The target was a zinc finger domain-containing protein from Campylobacterales, possibly a single domain of it. Its site was a largely helical stretch of hydrophobic side chains, interspersed with lysines and a few acidic residues.

Target sequence: MFDIATISTAVGSVKTAIEIAKLIKESSGSLQKAELDLKLAELITSLADVKLQMADIKDALLESENEKKELKAKLALQAKLEFEMPYYWTIEEDGEKDGPFCQLCYDKEKKLIRLQDLQDGEWLCHSCGKLFKDKTYTSRNYY

Starting minibinder, 79 residues with two helices along the site: DEYDEFDEDEEYEYGDGDYFERLMKLLNKILRLLDRIQRLLYDAIGKVSEEQAEQIGRLLEEVRRLQKRLIRMLARMAA

Predicted starting complex, target first:
């Protein structure tokens, strides 16, 4: 998000540069060389400040655009995400399912982590370690 | 006659619906102020030594670079 204070500071720096430029124009025929050289150096410094502040504003713009893209991607994912107990699936535009994905990683961190099929009705999230059981799991091993 | 418009924009800092519009207005103000610096420096260039005219020429290049970057930022915000 943009910081209005940064832009207000840049406005202040440009106002300072204008005052120096006015003095250079008004005095260019009457100031001694050393005094005019000093005013030119002061103007160089003020413009360097403006340049740095504009770079900061540009960086803030790029960061804001990245945050907007990330939010848009998260909303698009949320719109196509389906919970079929015990985990999540994504439903594509053609109706195809992709998954399954870890419920815990998505609910806590909005990360879509594919579960590993252990081929006994269990599915493992490699990222958080959570174990999920599908409909084919038998409690035979439990006992 | 040259001091008039800075202070009016500062009255509108706190409207949520206006935040982006205020930002655009402040950036446009900076662009107008850079145009004024450019004109002041052009007026001075014929009245100074050749060495000082070269320094002013480099400053004019910096002003032009700042103007160009600001126009790009404004165009990006308007899209």
């Amino acid at each position: 998000m943009f910081d209005i204070a940064t832009i207000s500071t840049a406005v202040g720096s440009v106002k300072t540069a204008i005052e120096i430029a006015k003095l250079i124009k008004e005095s260019s025929g009457s100031l001694q060389k050393a005094e005019l050289d000093l005013k030119l150096a002061e103007l160089i410094t003020s413009l360097a400040d403006v340049k740095l502040q504009m770079a900061d504003i540009k960086d803030a713009l790029l960061e804001s655009e990245n945050e907007k893209k990330e939010l848009k991607a998260k909303l698009a994912l949320q719109a196509k995400l389906e919970f079929e107990m015990p985990y999540y699936w994504t439903i594509e535009e053609d109706g195809e399912k992709d998954g399954p994905f870890c419920q815990l990683c998505y609910d806590k961190e909005k990360k879509l982590i594919r579960l590993q099929d252990l081929q006994d009705g269990e599915w493992l999230c490699h990222s958080c370690g959570k174990l999920f059981k599908d409909k084919t799991y038998t409690s035979r091993n439990y006992y | 006659d040259e001091y008039d418009e800075f202070d009016e924009d500062e009255e509108y800092e706190y409207g949520d619906g206006d935040y982006f519009e205020r930002l655009m207005k402040l950036l446009n103000k900076i662009l107008r102020l850079l145009d004024r610096i450019q004109r002041l420096l052009y007026d001075a260039i014929g009245k100074v030594s050749e060495e000082q005219a070269e320094q002013i020429g480099r400053l004019l290049e910096e002003v032009r670079r700042l103007q160009k970057r600001l126009i790009r930022m404004l165009a990006r915000m308007a899209a």

All structures and binding effects here were computed, and none was tested by experiment.

Round 1 changed the binder's phenylalanine 6 to tyrosine, leucine 27 to tyrosine and aspartate 43 to glutamate. Phe6 had grazed target Lys15, Leu27 had no consistent partner, and Asp43 had formed a salt bridge with target Lys25. Per the model, these substitutions probably lowered affinity. The variant had no reliable placement on the target, and no single change could be blamed.

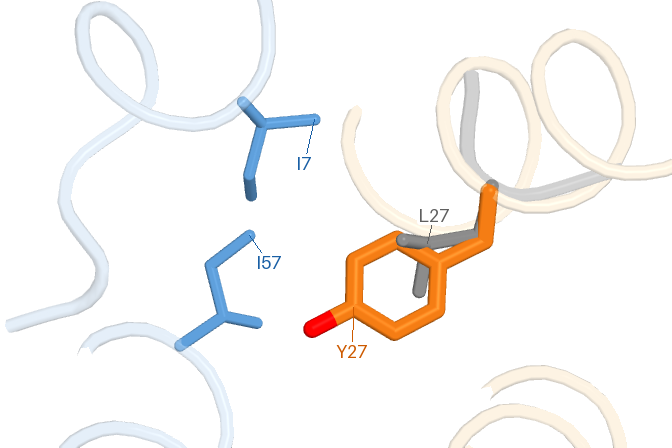
Leucine 27 to tyrosine near target Ile7 and Ile57, with the old side chain gray, the new one orange and target residues blue. In every panel, a dashed line is a polar contact in that particular model; the description keeps to bonds found in a majority of the models.

Round 2 changed leucine 27 to isoleucine, at the same unengaged first-helix position. Built from the current lead, still the starting design, the variant was the weaker predicted binder. Its binding mode was unresolved, though isoleucine's branching near the backbone may have suited the helix less well.

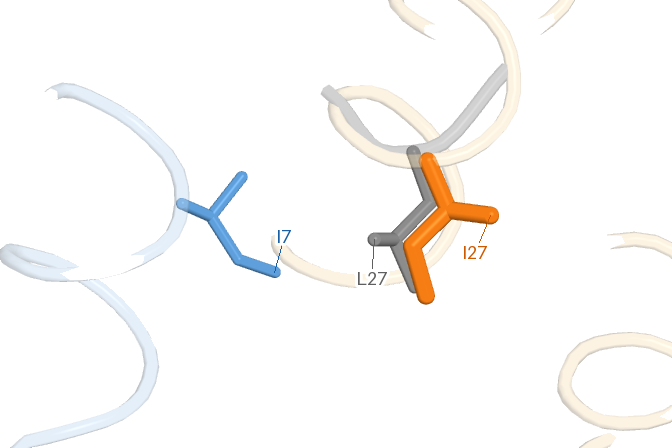
Leucine 27 to isoleucine near target Ile7.

Round 3 changed leucine 27 to phenylalanine. Its computed effect, relative to the current lead, was to reduce binding. No dependable contacts emerged to explain this, but with isoleucine also disfavored, leucine's shape seemed to matter beyond its hydrophobicity.

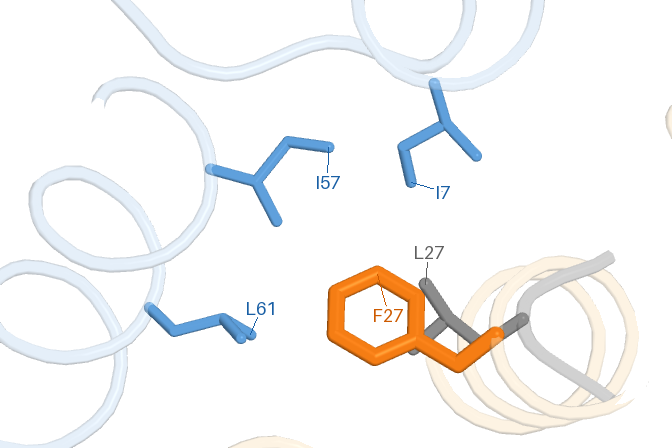
Leucine 27 to phenylalanine near target Ile7, Ile57 and Leu61.

Round 4 changed glutamine 52 to arginine and glutamate 62 to tryptophan, both in the second helix. Gln52 had hydrogen-bonded to target Asp37 and touched Leu36 and Leu40, while Glu62 had no lasting contact. Following these substitutions, predicted binding was reduced. The complex was too uncertain to implicate either larger side chain.

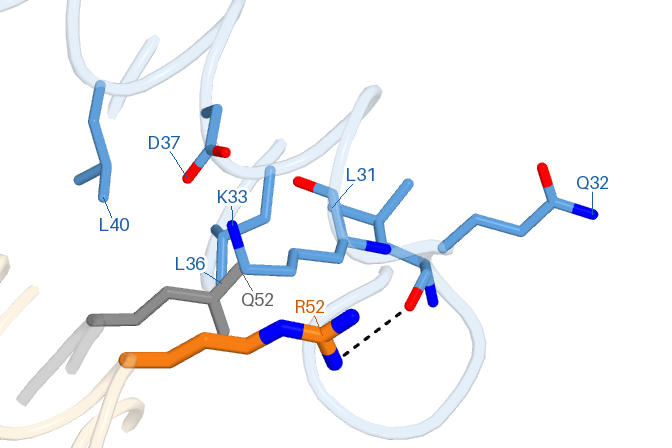
Glutamine 52 to arginine near target Lys33, Leu36, Asp37 and Leu40.

Round 5 changed valine 48 to glutamine and arginine 76 to tyrosine. Val48, between the helices, had rested on target Ser28 and Leu36, and Arg76 had paired with target Glu65. Per the model, affinity probably fell. No clear pose formed; losing either a nonpolar contact or a salt bridge could have been responsible.

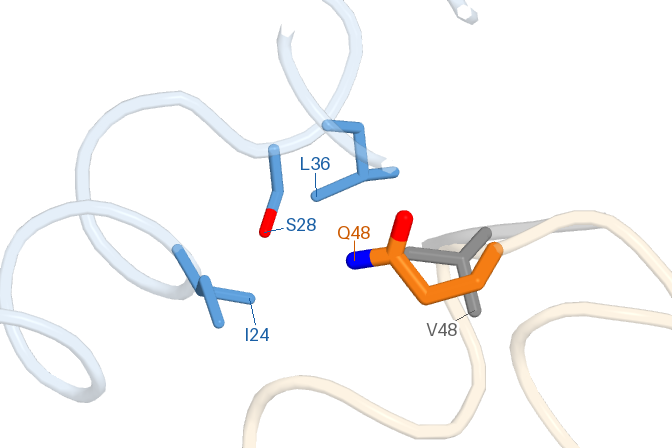
Valine 48 to glutamine near target Ile24, Ser28 and Leu36.

Round 6 changed tyrosine 19 to alanine, isoleucine 30 to phenylalanine and leucine 33 to phenylalanine along the first helix. Tyr19 had touched target Phe2 and Ile4, hydrogen-bonding to the Phe2 backbone. Ile30 had met target Ala10 and Val11, and Leu33 target Val14 and Ile18. This variant of the current lead was modeled as the weaker binder. Its placement was uncertain, and two new rings may have crowded the target helix, though neither was tested alone.

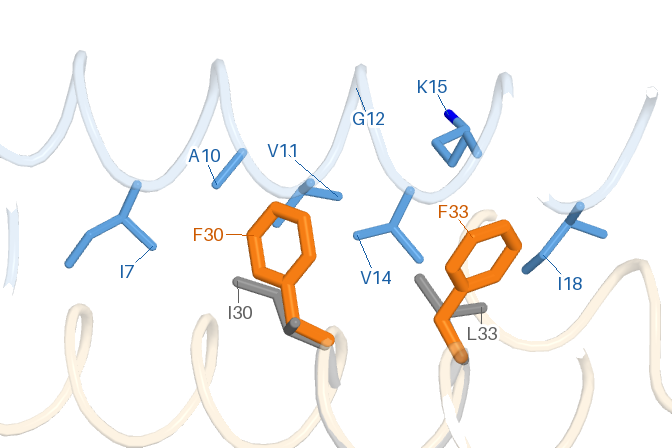
Isoleucine 30 and leucine 33 to phenylalanine, laid onto the earlier pose near target Ala10, Val11, Val14 and Ile18.

Round 7 changed isoleucine 37 to phenylalanine, where the first helix lay against target Ala17 and Ile18. The predicted effect was to reduce binding. No trustworthy arrangement was found, perhaps because close packing against an alanine left little room for a ring.

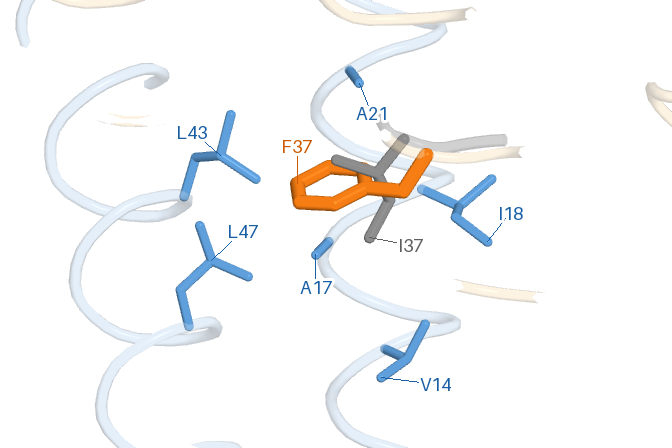
Isoleucine 37 to phenylalanine near target Ala17, Ile18, Ala21 and Leu43.

Round 8 changed leucine 33 to lysine, over target Val14 and Ile18. Following this substitution, computed binding was enhanced, and the variant became the current lead. Lys33 kept both contacts and added target Lys15. Its long hydrocarbon stem probably supplied the packing, while flexibility could have kept the two positive charges apart.

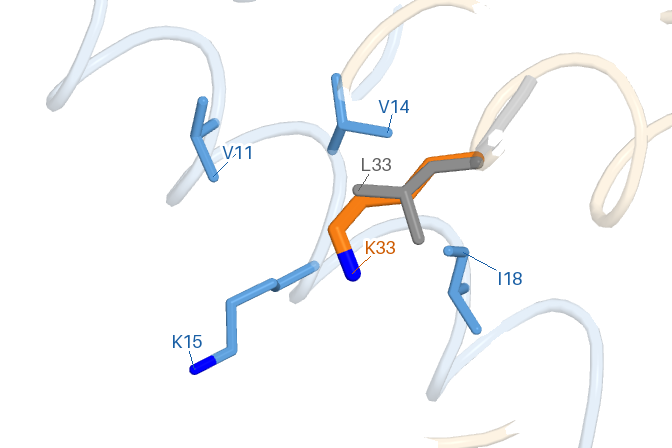
Leucine 33 to lysine near target Val14, Lys15 and Ile18.

Round 9 changed lysine 33 to isoleucine and leucine 40 to methionine. Lys33 had touched target Val14, Lys15 and Ile18, and Leu40, two turns along, target Ala21, Lys22 and Lys25. Per the model, the pair probably boosted affinity, and both were carried forward. Ile33 retained target Val14 and Ile18, while Met40 added target Ile18 to leucine's contacts. Binder Ile37 gained target Ala21, and binder Leu26 lost target Ile4. One like-charge approach disappeared (binder Arg36, target Lys22) and another appeared (binder Lys29, target Lys15). Fuller packing around target Ile18 may have helped, but neither substitution was isolated.

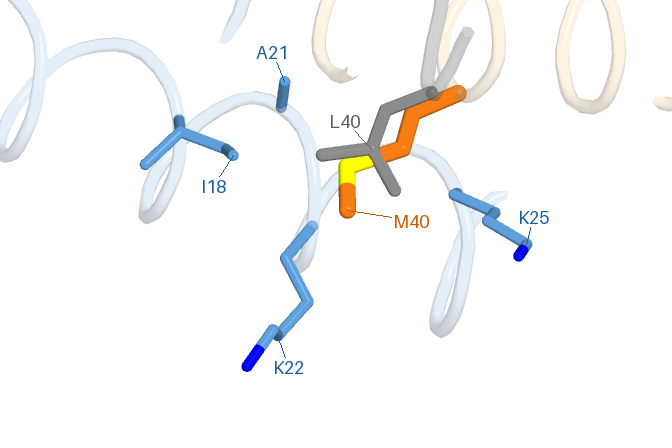
Leucine 40 to methionine near target Ile18, Ala21, Lys22 and Lys25.

Round 10 changed glutamine 55 to arginine, where the second helix touched target Leu40. Built from the current lead, this variant was by far the weaker predicted binder. It had no well-defined pose, leaving the drop unexplained.

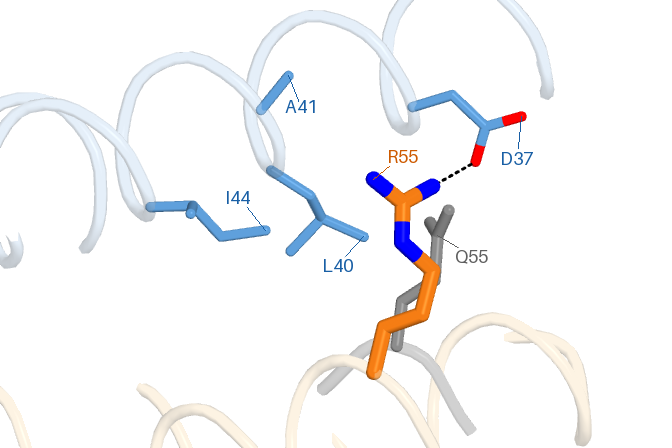
Glutamine 55 to arginine near target Asp37, Leu40 and Ile44.

Round 11 changed methionine 40 to leucine, glutamine 52 to arginine and arginine 76 to threonine. The old residues had supplied, respectively, packing around target Ile18 and Ala21, the hydrogen bond to target Asp37 and the salt bridge to target Glu65. The modeled effect was to reduce binding sharply. No reliable complex emerged, possibly because three separate contact points were disturbed together.

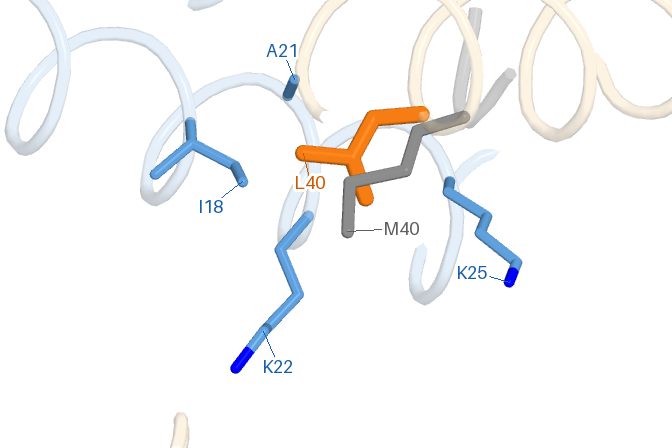
Methionine 40 to leucine, laid onto the earlier pose near target Ile18, Ala21, Lys22 and Lys25.

Round 12 changed arginine 22 to leucine, isoleucine 37 to tryptophan and methionine 73 to glutamate. Arg22 had brushed target Ile4, Ile37 had sat against target Ala17, Ile18 and Ala21, and Met73 against target Ile57 and Lys58. Following these substitutions, predicted binding was greatly reduced. The binder could not be placed with confidence. Excess bulk at 37 would agree with round 7, though a charge beside target Ile57 might also have been costly.

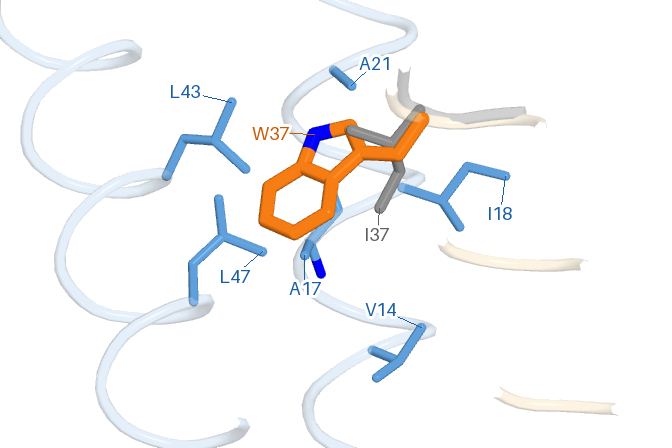
Isoleucine 37 to tryptophan, laid onto the earlier pose near target Ala17, Ile18 and Ala21.

Round 13 changed glutamate 8 to tyrosine and leucine 23 to alanine. Glu8, in the opening loop, had no regular partner, while Leu23 in the first helix had touched target Phe2 and Ile7. Per the model, affinity probably rose, and both substitutions joined the current lead. Tyr8 made no persistent contact, Ala23 kept only target Phe2, and binder Leu26 gained target Val11. A smaller side chain may have let the helix settle, but the contacts did not clearly explain the gain.

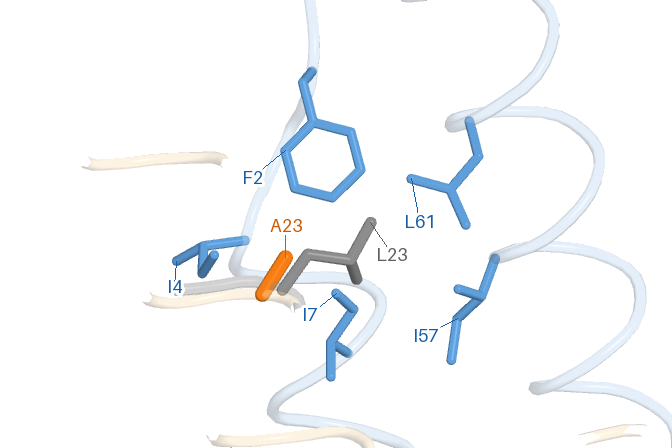
Leucine 23 to alanine near target Phe2, Ile4 and Ile7.

Round 14 changed tyrosine 19 to leucine, glutamine 52 to histidine and arginine 69 to methionine. Tyr19 by then only skimmed target Phe2 and Ile4, Gln52 still engaged target Leu36, Asp37 and Leu40, and Arg69 lay on target Met54, close to the similarly charged target Lys51. The variant was the stronger predicted binder and replaced the current lead. Leu19 packed against target Ile4, His52 preserved glutamine's contacts and hydrogen bond while adding target Lys33, and Met69 kept target Met54. Binder Tyr8 and Ala44 gained target Lys15 and Ile24, respectively, while binder Ile56 and Leu66 lost target Leu40 and Met54. Relieved repulsion and added packing were both plausible contributors.

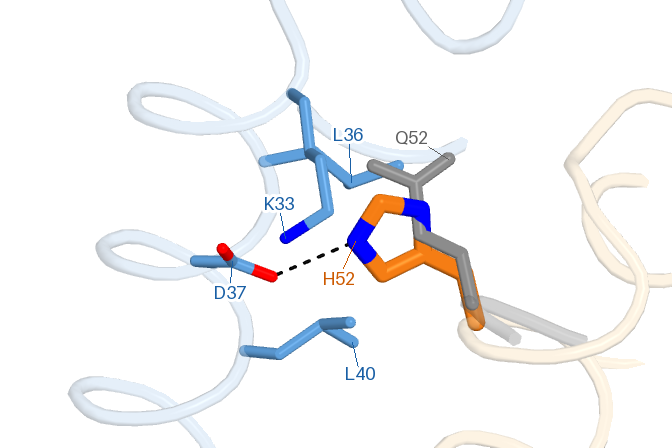
Glutamine 52 to histidine near target Lys33, Leu36, Asp37 and Leu40.

Round 15 again changed glutamine 55 to arginine, still beside target Leu40. Relative to the current lead, this did essentially nothing to computed binding, and it was not kept. Arg55 retained that contact and formed a salt bridge with target Asp37. Binder Ile56 regained target Leu40, while binder Tyr8 lost target Lys15. These changes may have offset one another, and the contrast with round 10 suggested that tolerance for arginine depended on the rest of the binder.

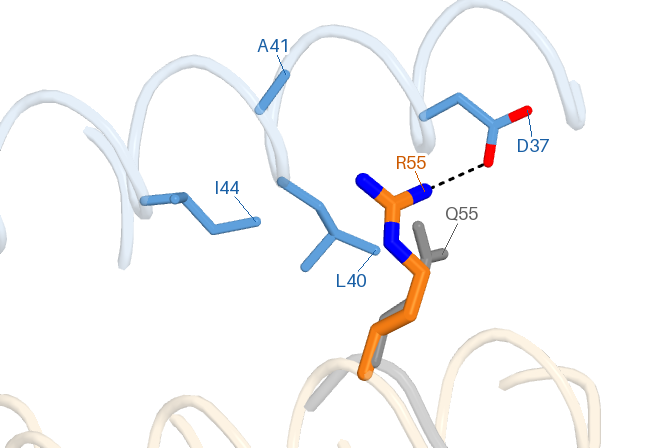
Glutamine 55 to arginine near target Asp37, Leu40, Ala41 and Ile44.

Round 16 changed aspartate 43 to tyrosine and leucine 59 to aspartate. Asp43 had paired with target Lys25, and Leu59 in the second helix had covered target Leu43 and Ile44. Following these substitutions, modeled binding was greatly reduced. Neither new residue held a contact, and the binder shifted. Its Leu27 and Ile30 met target Met54 and its Leu74 met target Phe2, while its Tyr8, Ala44 and His52 each lost a contact. A carboxylate facing hydrophobic residues and the missing salt bridge could both have contributed.

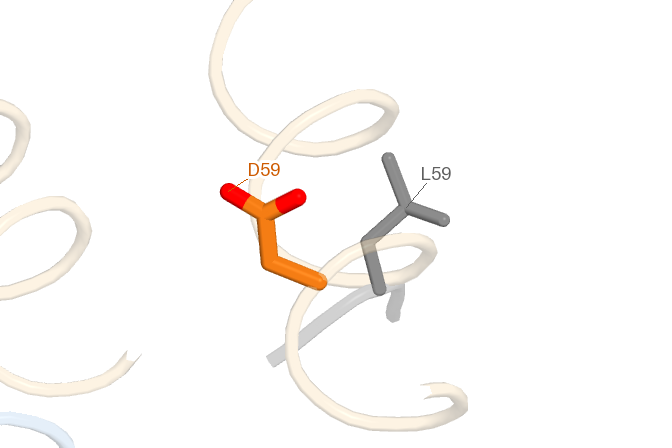
Leucine 59 to aspartate, with the old binder laid onto the new pose and no target residue close enough to draw.

The best design was that of round 14, predicted to bind far better than the start. It carried Tyr8, Leu19, Ala23, Ile33, Met40, His52 and Met69.

Final sequence: DEYDEFDYDEEYEYGDGDLFERAMKLLNKILRILDRIQRMLYDAIGKVSEEHAEQIGRLLEEVRRLQKMLIRMLARMAA

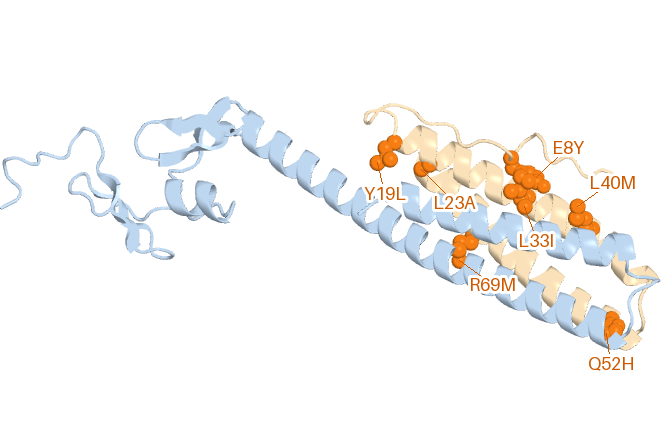
The final complex, with the target pale blue, the binder pale orange and side chains that differ from the start as orange spheres.

Overall, the predictions favored a mostly aliphatic binding face. Binder Leu26, Ile30, Ile33, Ile37 and Met40 followed the target from Ile4 to Lys25, with lysine also accepted at 33. Binder Leu59, Leu66, Met69, Leu70, Met73 and Met77 covered the stretch from target Leu43 to Leu61. Polar partners completed the interface: an acid at 43 for target Lys25, a hydrogen-bonding histidine at 52 for target Asp37, and arginine at 76 for target Glu65. Support for these, and for binder Leu19, Ala23 and Val48, came only from contacts and combined substitutions. Single substitutions favored keeping leucine at 27 and avoiding an aromatic ring at 37, and showed no benefit from arginine at 55. More tentatively, the predictions argued against acids at 59 and 73, arginine at 52, and a positive charge at 69 beside target Lys51.